The target was a KOW motif-containing protein from Bacillaceae.

Target sequence: MSELEEDKLDIEIEDRIKVVDGEHKGEEGRIVNVYKNTSAIEFDNILTKDKSKYRTVIKHNNYKKID

Starting minibinder sequence: GGAVIIRLNAPKKGAKTAYFTFEIKKGTDLIVLVNTKKLKGELTVKVTIIDDNAKERTKTVKTTKPGTAEVRIKIKVESPYLVRVILTHKLLKN

All structures and effects on binding described here were computed, so they are plausible guesses and not measurements.

## Trial 1: Tyr19 and Glu23

The binder's Tyr19 was changed to Asp and its Glu23 to Ile. Tyr19 had rested against target Thr48 and Asp50, its backbone hydrogen-bonding to the latter, while Glu23 had hydrogen-bonded to target Asn33.

Put simply, the edits were predicted to make the binder stick less tightly. No reliable complex emerged. Placing a carboxylate near target Asp50 may have caused repulsion, though either edit could have contributed.

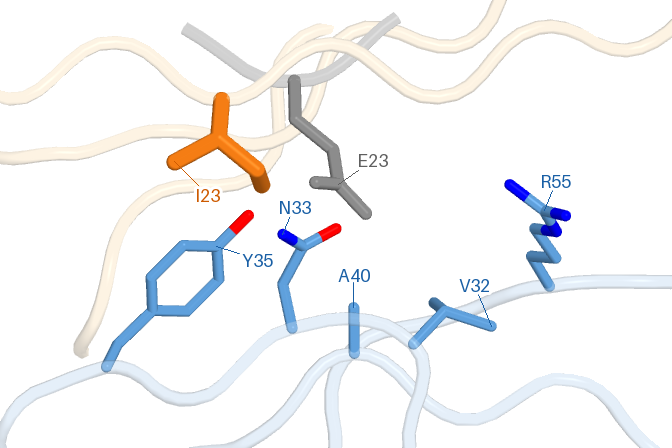
Glu23 to Ile, with the old side chain in gray, the new in orange, and target residues including Asn33, Tyr35 and Arg55 in blue. Throughout, dashed lines are the polar contacts of just the one model drawn; some don't hold up in repeat predictions, and the text doesn't count them.

## Trial 2: Tyr19 and Asp51

The starting binder next received Tyr19 to Gln and Asp51 to Ser. Tyr19 had lain against target Thr48 and Asp50, whereas Asp51 had only grazed target Val57.

Here the edits lowered predicted binding sharply, and the binder could not be placed with confidence. Since Asp51 had made so little contact, losing the broad aromatic ring seemed the likelier cause.

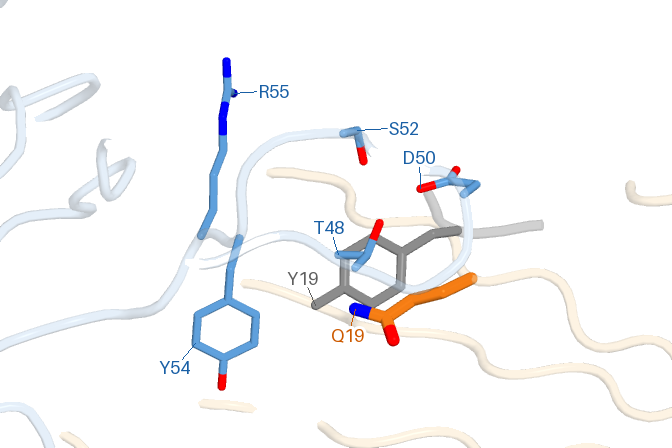
Tyr19 to Gln beside target Thr48, Asp50, Tyr54 and Arg55.

## Trial 3: Tyr19 and Leu82

This trial combined Tyr19 to Arg, facing target Thr48 and Asp50, with Leu82 to Ile. The leucine had extended from strand 7 to meet target Thr56 and Val57.

Modelled binding after these edits was much weaker, with no dependable pose. Arginine may have been too flexible to replace the ring, and isoleucine, which branches closer to the backbone than leucine, may have fitted poorly.

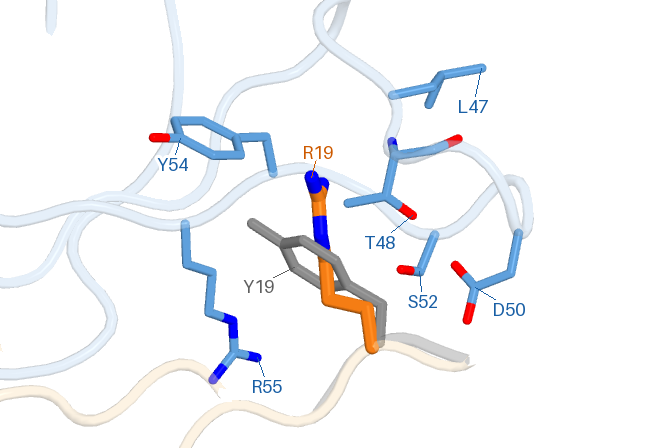
Tyr19 to Arg, overlaid on the earlier pose, near target Thr48, Asp50 and Arg55.

## Trial 4: Tyr19 and Ala54

The edits were Tyr19 to Phe, removing the hydroxyl from the ring beside target Thr48 and Asp50, and Ala54 to Gln, lengthening a side chain that had touched target Lys59.

The computed effect on binding was about neutral, so the starting design was kept. Phe19 retained tyrosine's contacts and added target Lys49. Gln54 still touched target Lys59 and hydrogen-bonded to the backbone of target Val57, while binder Asn53 bonded to target Asn37. The ring apparently mattered more than its hydroxyl in this setting.

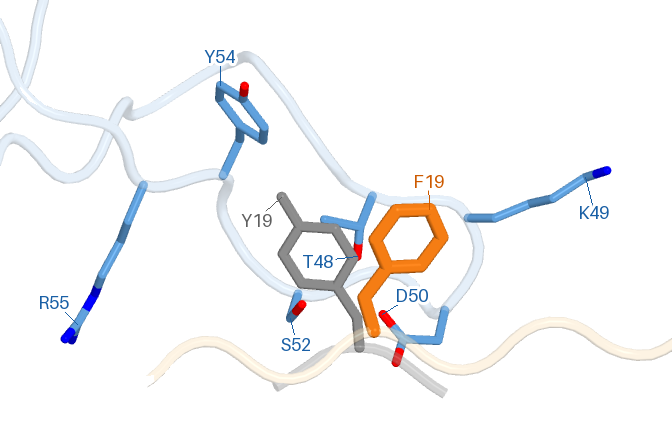
Tyr19 to Phe with target Thr48, Lys49 and Asp50.

## Trial 5: Ile50, Asp52, Ala54 and Arg84

This variant carried Ile50 to Lys, Asp52 to Pro, Ala54 to Met and Arg84 to Val. Ile50 had touched target Val57, and Ala54 target Lys59. Asp52 had hydrogen-bonded to target Asn37 and Thr38, and Arg84 to target Tyr54 and the Arg55 backbone.

Predicted binding strength seemed level with the best design so far, and the edits were not kept. The binder shifted, and Lys50 bonded to target Tyr54, Thr56 and the Arg55 backbone, perhaps standing in for the lost arginine, since Val84 made no lasting contact. Pro52 met target Tyr35 and bonded through its backbone to target Thr38, while Met54 covered target Thr38, Val57 and Lys59. Binder Thr17 gained hydrogen bonds as Tyr19 and Glu23 lost theirs, so gains and losses may have cancelled.

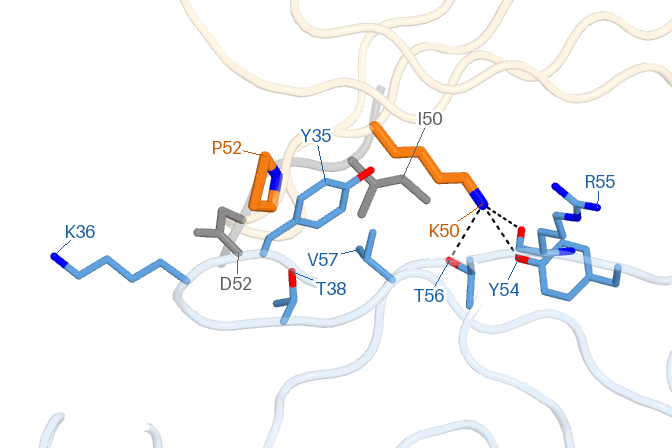
Asp52 to Pro and Ile50 to Lys among target Tyr35, Thr38, Tyr54 and Thr56.

## Trial 6: Ile50 and Leu82

Ile50 to Arg and Leu82 to Arg replaced binder side chains that had both leaned on target Val57, with Leu82 also reaching target Thr56.

Put simply, this binder was expected to stick far less tightly. It had no trustworthy pose. Crowding two positive charges around a nonpolar valine was probably costly, because charged groups resist giving up their surrounding water.

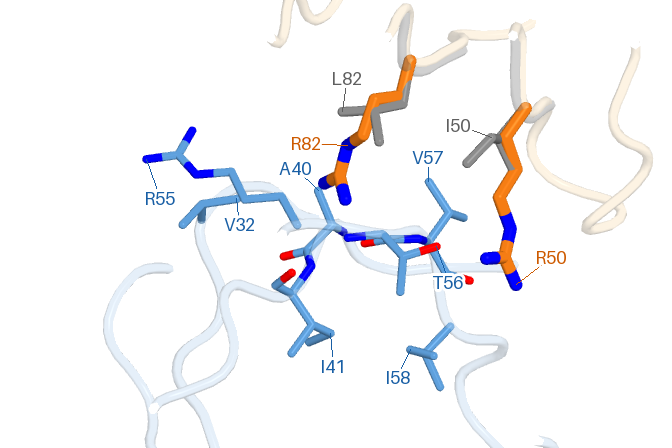
Leu82 to Arg and Ile50 to Arg, overlaid on the earlier pose, near target Arg55, Thr56 and Val57.

## Trial 7: Ile50 and Pro80

The next edits were Ile50 to Met and Pro80 to Ala. Ile50 had contacted target Val57, and Pro80 had sat against target Tyr35.

Here the edits raised predicted binding, and this became the best design so far. Met50 reached target Thr56 as well as Val57, Ala80 stayed against target Tyr35, and binder Leu82 picked up target Ala40. A flexible methionine or a proline-free strand may have let the nonpolar surfaces settle together, but the trial did not separate them.

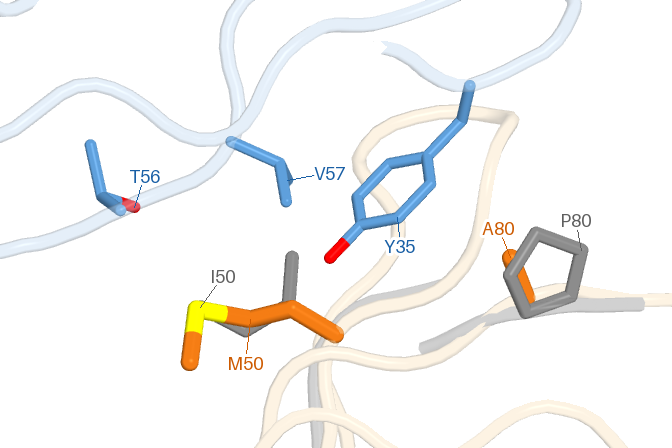
Ile50 to Met and Pro80 to Ala with target Tyr35, Thr56 and Val57.

## Trial 8: Tyr19, Glu23, Asp52 and Tyr81

The updated binder received Tyr19 to Thr, Glu23 to Lys, Asp52 to Asn and Tyr81 to Phe. Tyr19 had covered target Thr48 through Asp50, and Glu23 had bonded to target Asn33. Asp52 had hydrogen-bonded to the target backbone from Lys36 to Thr38, while Tyr81 had only brushed target Tyr35.

Computed binding after these edits was far weaker, and the pose was uncertain. Losing the ring at position 19 and the charge at 52 were plausible causes, though neither was isolated.

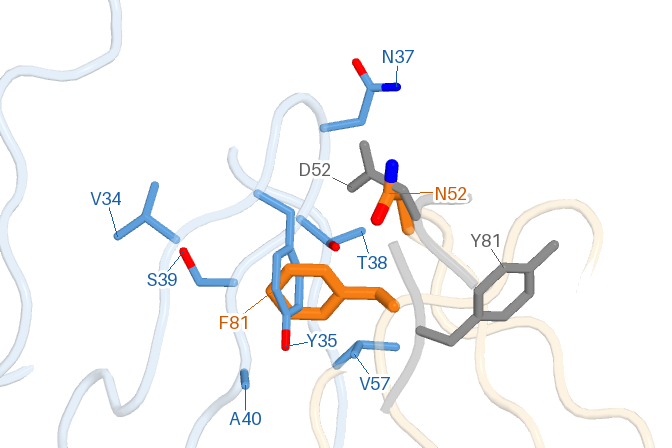
Asp52 to Asn and Tyr81 to Phe, overlaid on the earlier pose, near target Tyr35, Asn37 and Thr38.

## Trial 9: Thr17 and Tyr19

Thr17 to Ile and Tyr19 to Phe both altered binder strand 2. Thr17 had lightly touched target Lys49 and Asp50, in the loop on which Tyr19 rested.

The predicted effect on binding was strongly detrimental, leaving no credible pose. Because Phe19 had been tolerated in trial 4, suspicion fell on isoleucine, whose side chain cannot hydrogen-bond to this polar loop. The surrounding sequence differed, however, so that inference was tentative.

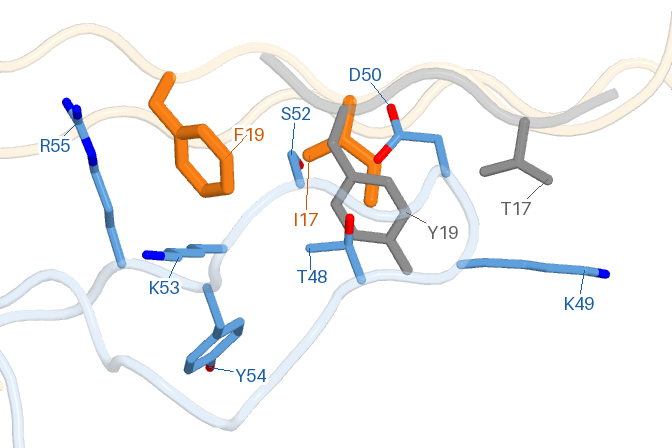
Tyr19 to Phe and Thr17 to Ile, overlaid on the earlier pose, beside target Thr48, Lys49 and Asp50.

## Trial 10: Tyr19 and Asp52

Tyr19 to Phe was now paired with Asp52 to Ala. Tyr19 had lain along target Thr48 through Asp50, and Asp52 had gripped target Lys36 through Thr38.

Modelled binding strength seemed lower than for the best design so far. Phe19 touched target Thr48, Tyr54 and Arg55, while Ala52 offered only a backbone hydrogen bond to target Thr38. Binder Thr17 gained a bond to target Asp50, but contacts with target Lys59 and Ala40 were lost. The missing carboxylate bonds probably contributed to the decline.

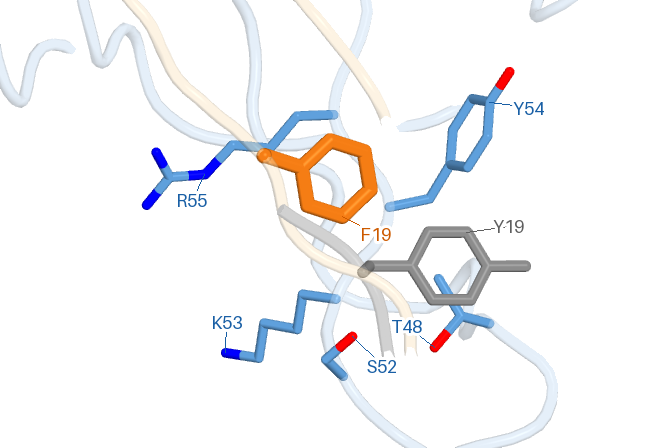
Tyr19 to Phe, with the old binder overlaid on the new pose, near target Thr48, Tyr54 and Arg55.

## Trial 11: Tyr19 and Arg84

The edits were Tyr19 to Lys, beside target Thr48 through Asp50, and Arg84 to Phe. Arg84 had lain against target Tyr54, hydrogen-bonding to it and to the backbone of target Arg55.

Put simply, the pair was predicted to loosen the binder's hold greatly. No convincing complex was obtained. Phenylalanine could not reproduce arginine's hydrogen bonds, and unlike in trial 5, there was no Lys50 to take them over. Removing the ring at position 19 may have compounded the loss.

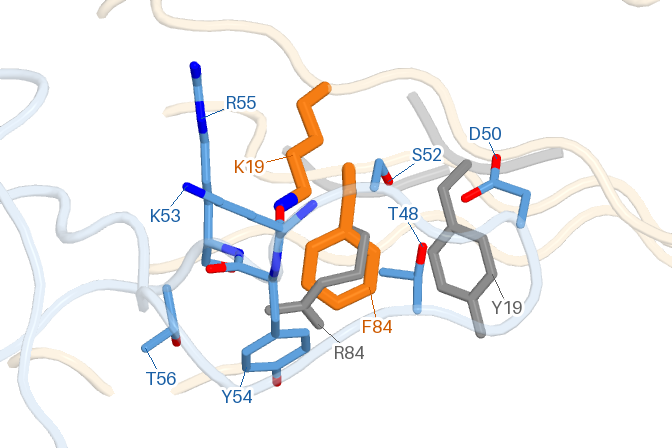
Tyr19 to Lys and Arg84 to Phe, overlaid on the earlier pose, near target Asp50, Tyr54 and Arg55.

## Trial 12: Tyr19 and Leu82

Tyr19 to Pro came with Leu82 to Ile. Tyr19's backbone had bonded to target Asp50, and Leu82 had nestled among target Ala40, Arg55, Thr56 and Val57.

Predicted binding after these edits was much weaker, and the binder's position was unresolved. Proline lacks a backbone amide hydrogen and tends to distort strands, which may explain this. Ile82 had also appeared in trial 3, so it remained a suspect.

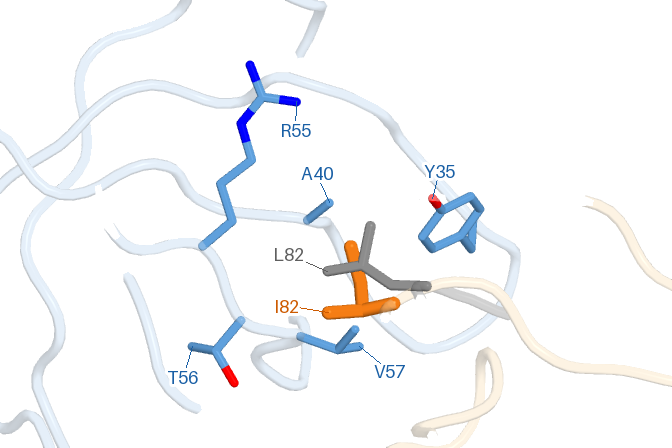
Leu82 to Ile among target Ala40, Arg55, Thr56 and Val57.

## Trial 13: Glu23, Met50, Asn53 and Pro66

This trial made Glu23 to Asp, Met50 to Ile, Asn53 to Tyr and Pro66 to Lys. Glu23 had bonded to target Asn33, and Met50 had touched target Thr56 and Val57. In the binder's loops, Asn53 had skimmed target Asn37, Thr38 and Lys59, while Pro66 had no stable contact.

Here the edits raised computed binding, and all were carried forward. Tyr53 settled against target Asn37, Ile50 kept methionine's partners, and neither Asp23 nor Lys66 engaged the target consistently. Binder Thr17 gained hydrogen bonds to target Thr48 and Asp50, and binder Tyr19 to the backbone of target Lys53. These may have outweighed packing lost at target Thr48, Lys59 and Ala40, though no single edit could be credited.

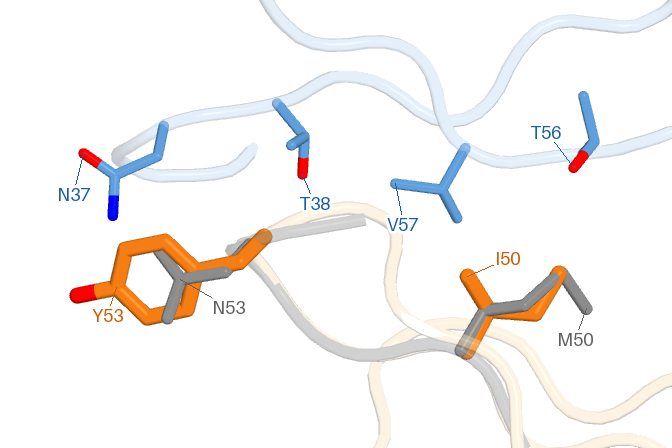
Met50 to Ile and Asn53 to Tyr with target Asn37, Thr38, Thr56 and Val57.

## Trial 14: Asp52 and Leu82

Asp52 to Tyr and Leu82 to Arg followed. Asp52 had hydrogen-bonded to target Asn37 and Thr38, and Leu82 had pressed against target Arg55 through Val57.

The modelled effect on binding was severely detrimental, with no reliable arrangement of the partners. Tyrosine was probably too bulky for aspartate's niche, while arginine would have brought positive charge close to target Arg55.

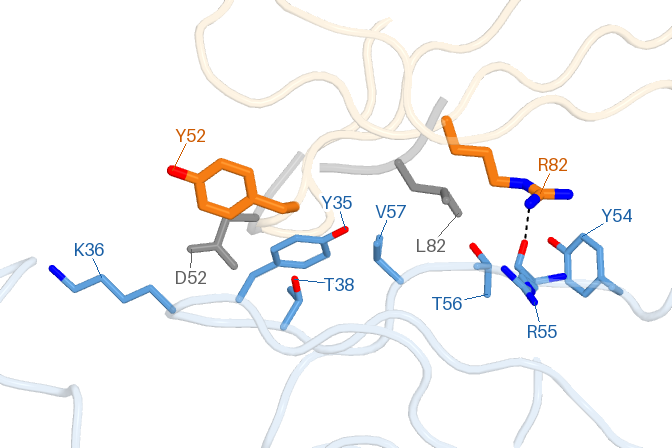
Asp52 to Tyr and Leu82 to Arg near target Lys36, Thr38, Arg55 and Val57.

## Trial 15: Lys13 and Ile50

The edits were Lys13 to Asn, at a binder loop position without persistent target contact, and Ile50 to Val, shortening the side chain that had met target Thr56 and Val57.

Predicted binding strength seemed higher than for the best design so far, and both edits were kept. Asn13 likewise made no lasting contact, and Val50 touched only target Val57. The contacts did not explain the gain.

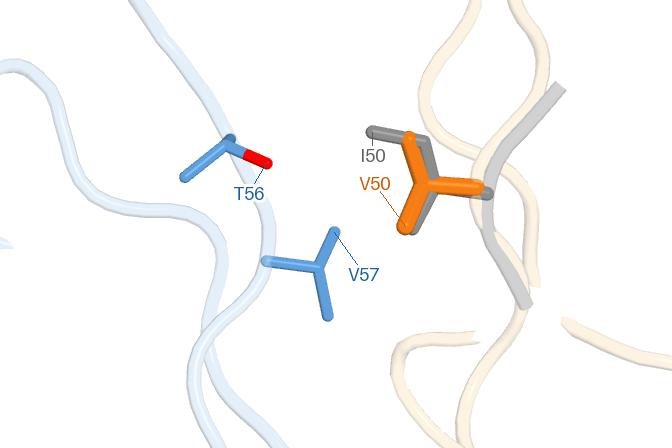
Ile50 to Val beside target Thr56 and Val57.

## Trial 16: Ala15 and Tyr53

That design then received Ala15 to Asn and Tyr53 to Leu. Ala15 had sat against target Lys49 and Asp50, while Tyr53 had made only glancing contact with target Asn37, Thr38 and Lys59.

Put simply, the variant was expected to stick much less tightly. It could not be positioned reliably. Asparagine may have crowded the target loop, or leucine may have altered the binder loop carrying Asp52.

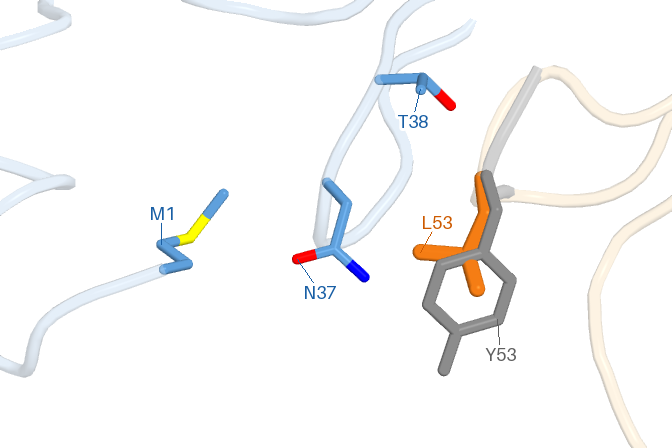
Tyr53 to Leu near target Asn37 and Thr38.

## Trial 17: Tyr19, Asp51, Asp52 and Tyr81

This variant combined Tyr19 to Asp, Asp51 to Trp, Asp52 to Gln and Tyr81 to Phe. Tyr19 had rested on target Tyr54 and Arg55 and bonded to the target backbone at Lys53 and Arg55. Asp52 had bonded to target Lys36 through Thr38. Asp51 had merely grazed target Thr38 and Val57, and Tyr81 target Tyr35.

Computed binding after these edits was far weaker, without a dependable pose. Disturbing the hydrogen bonds of binder positions 19 and 52 together was the likeliest reason.

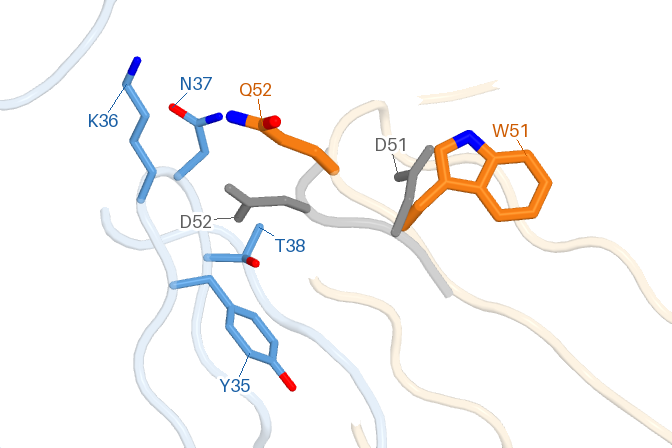
Asp52 to Gln and Asp51 to Trp, overlaid on the earlier pose, near target Tyr35 through Thr38.

## Trial 18: Ala15 and Asp52

The edits were Ala15 to Thr, against target Lys49 and Asp50, and Asp52 to Leu, where aspartate had fitted along target Tyr35 through Thr38.

The predicted effect on binding was highly detrimental. Thr15 kept alanine's contacts, but Leu52 lost the hydrogen bonds and scarcely reached target Thr38. This pointed to position 52, as leucine resembles aspartate in shape but its side chain cannot accept hydrogen bonds.

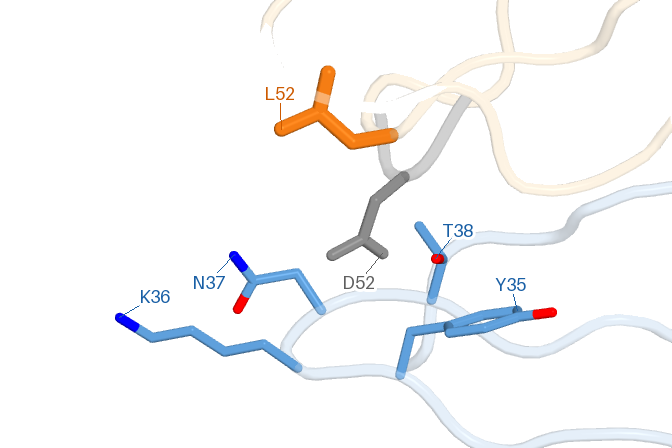
Asp52 to Leu beside target Tyr35, Lys36, Asn37 and Thr38.

## What the predictions favored

The best design overall came from trial 15 and was predicted to bind far better than the start. It carried Lys13 to Asn, Glu23 to Asp, Ile50 to Val, Asn53 to Tyr, Pro66 to Lys and Pro80 to Ala.

Final sequence: GGAVIIRLNAPKNGAKTAYFTFDIKKGTDLIVLVNTKKLKGELTVKVTIVDDYAKERTKTVKTTKKGTAEVRIKIKVESAYLVRVILTHKLLKN

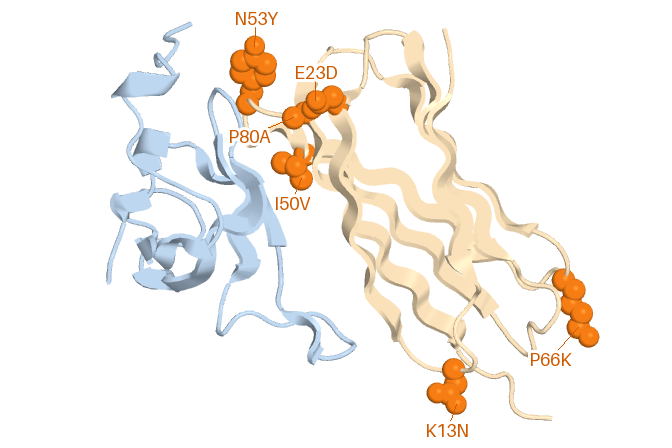
The final complex, with the target in pale blue, the binder in pale orange and side chains differing from the start as orange spheres.

The predictions favored a binder that hydrogen-bonded to the target's backbone: Asp52 at target Lys36 through Thr38, aromatic Tyr19 at target Lys53 and Arg55, and Arg84 at target Arg55, alongside target Tyr54. A small Ala15 and a polar Thr17 suited the target loop from Thr48 to Asp50. Nonpolar side chains completed the fit, with Leu82 on target Arg55 through Val57, Val50 and Ala54 on target Val57, and Ala80 on target Tyr35. Binder position 50 also accepted isoleucine or methionine, and the bond to target Asn33 was dispensable.

Because edits always came in groups, the cautions remained inferences. The predictions disfavored nonaromatic residues at binder position 19, isoleucine at 17, and isoleucine or arginine at 82. They also argued against replacing Asp52 or Arg84, whose loss was tolerated only in a shifted pose with new hydrogen bonds.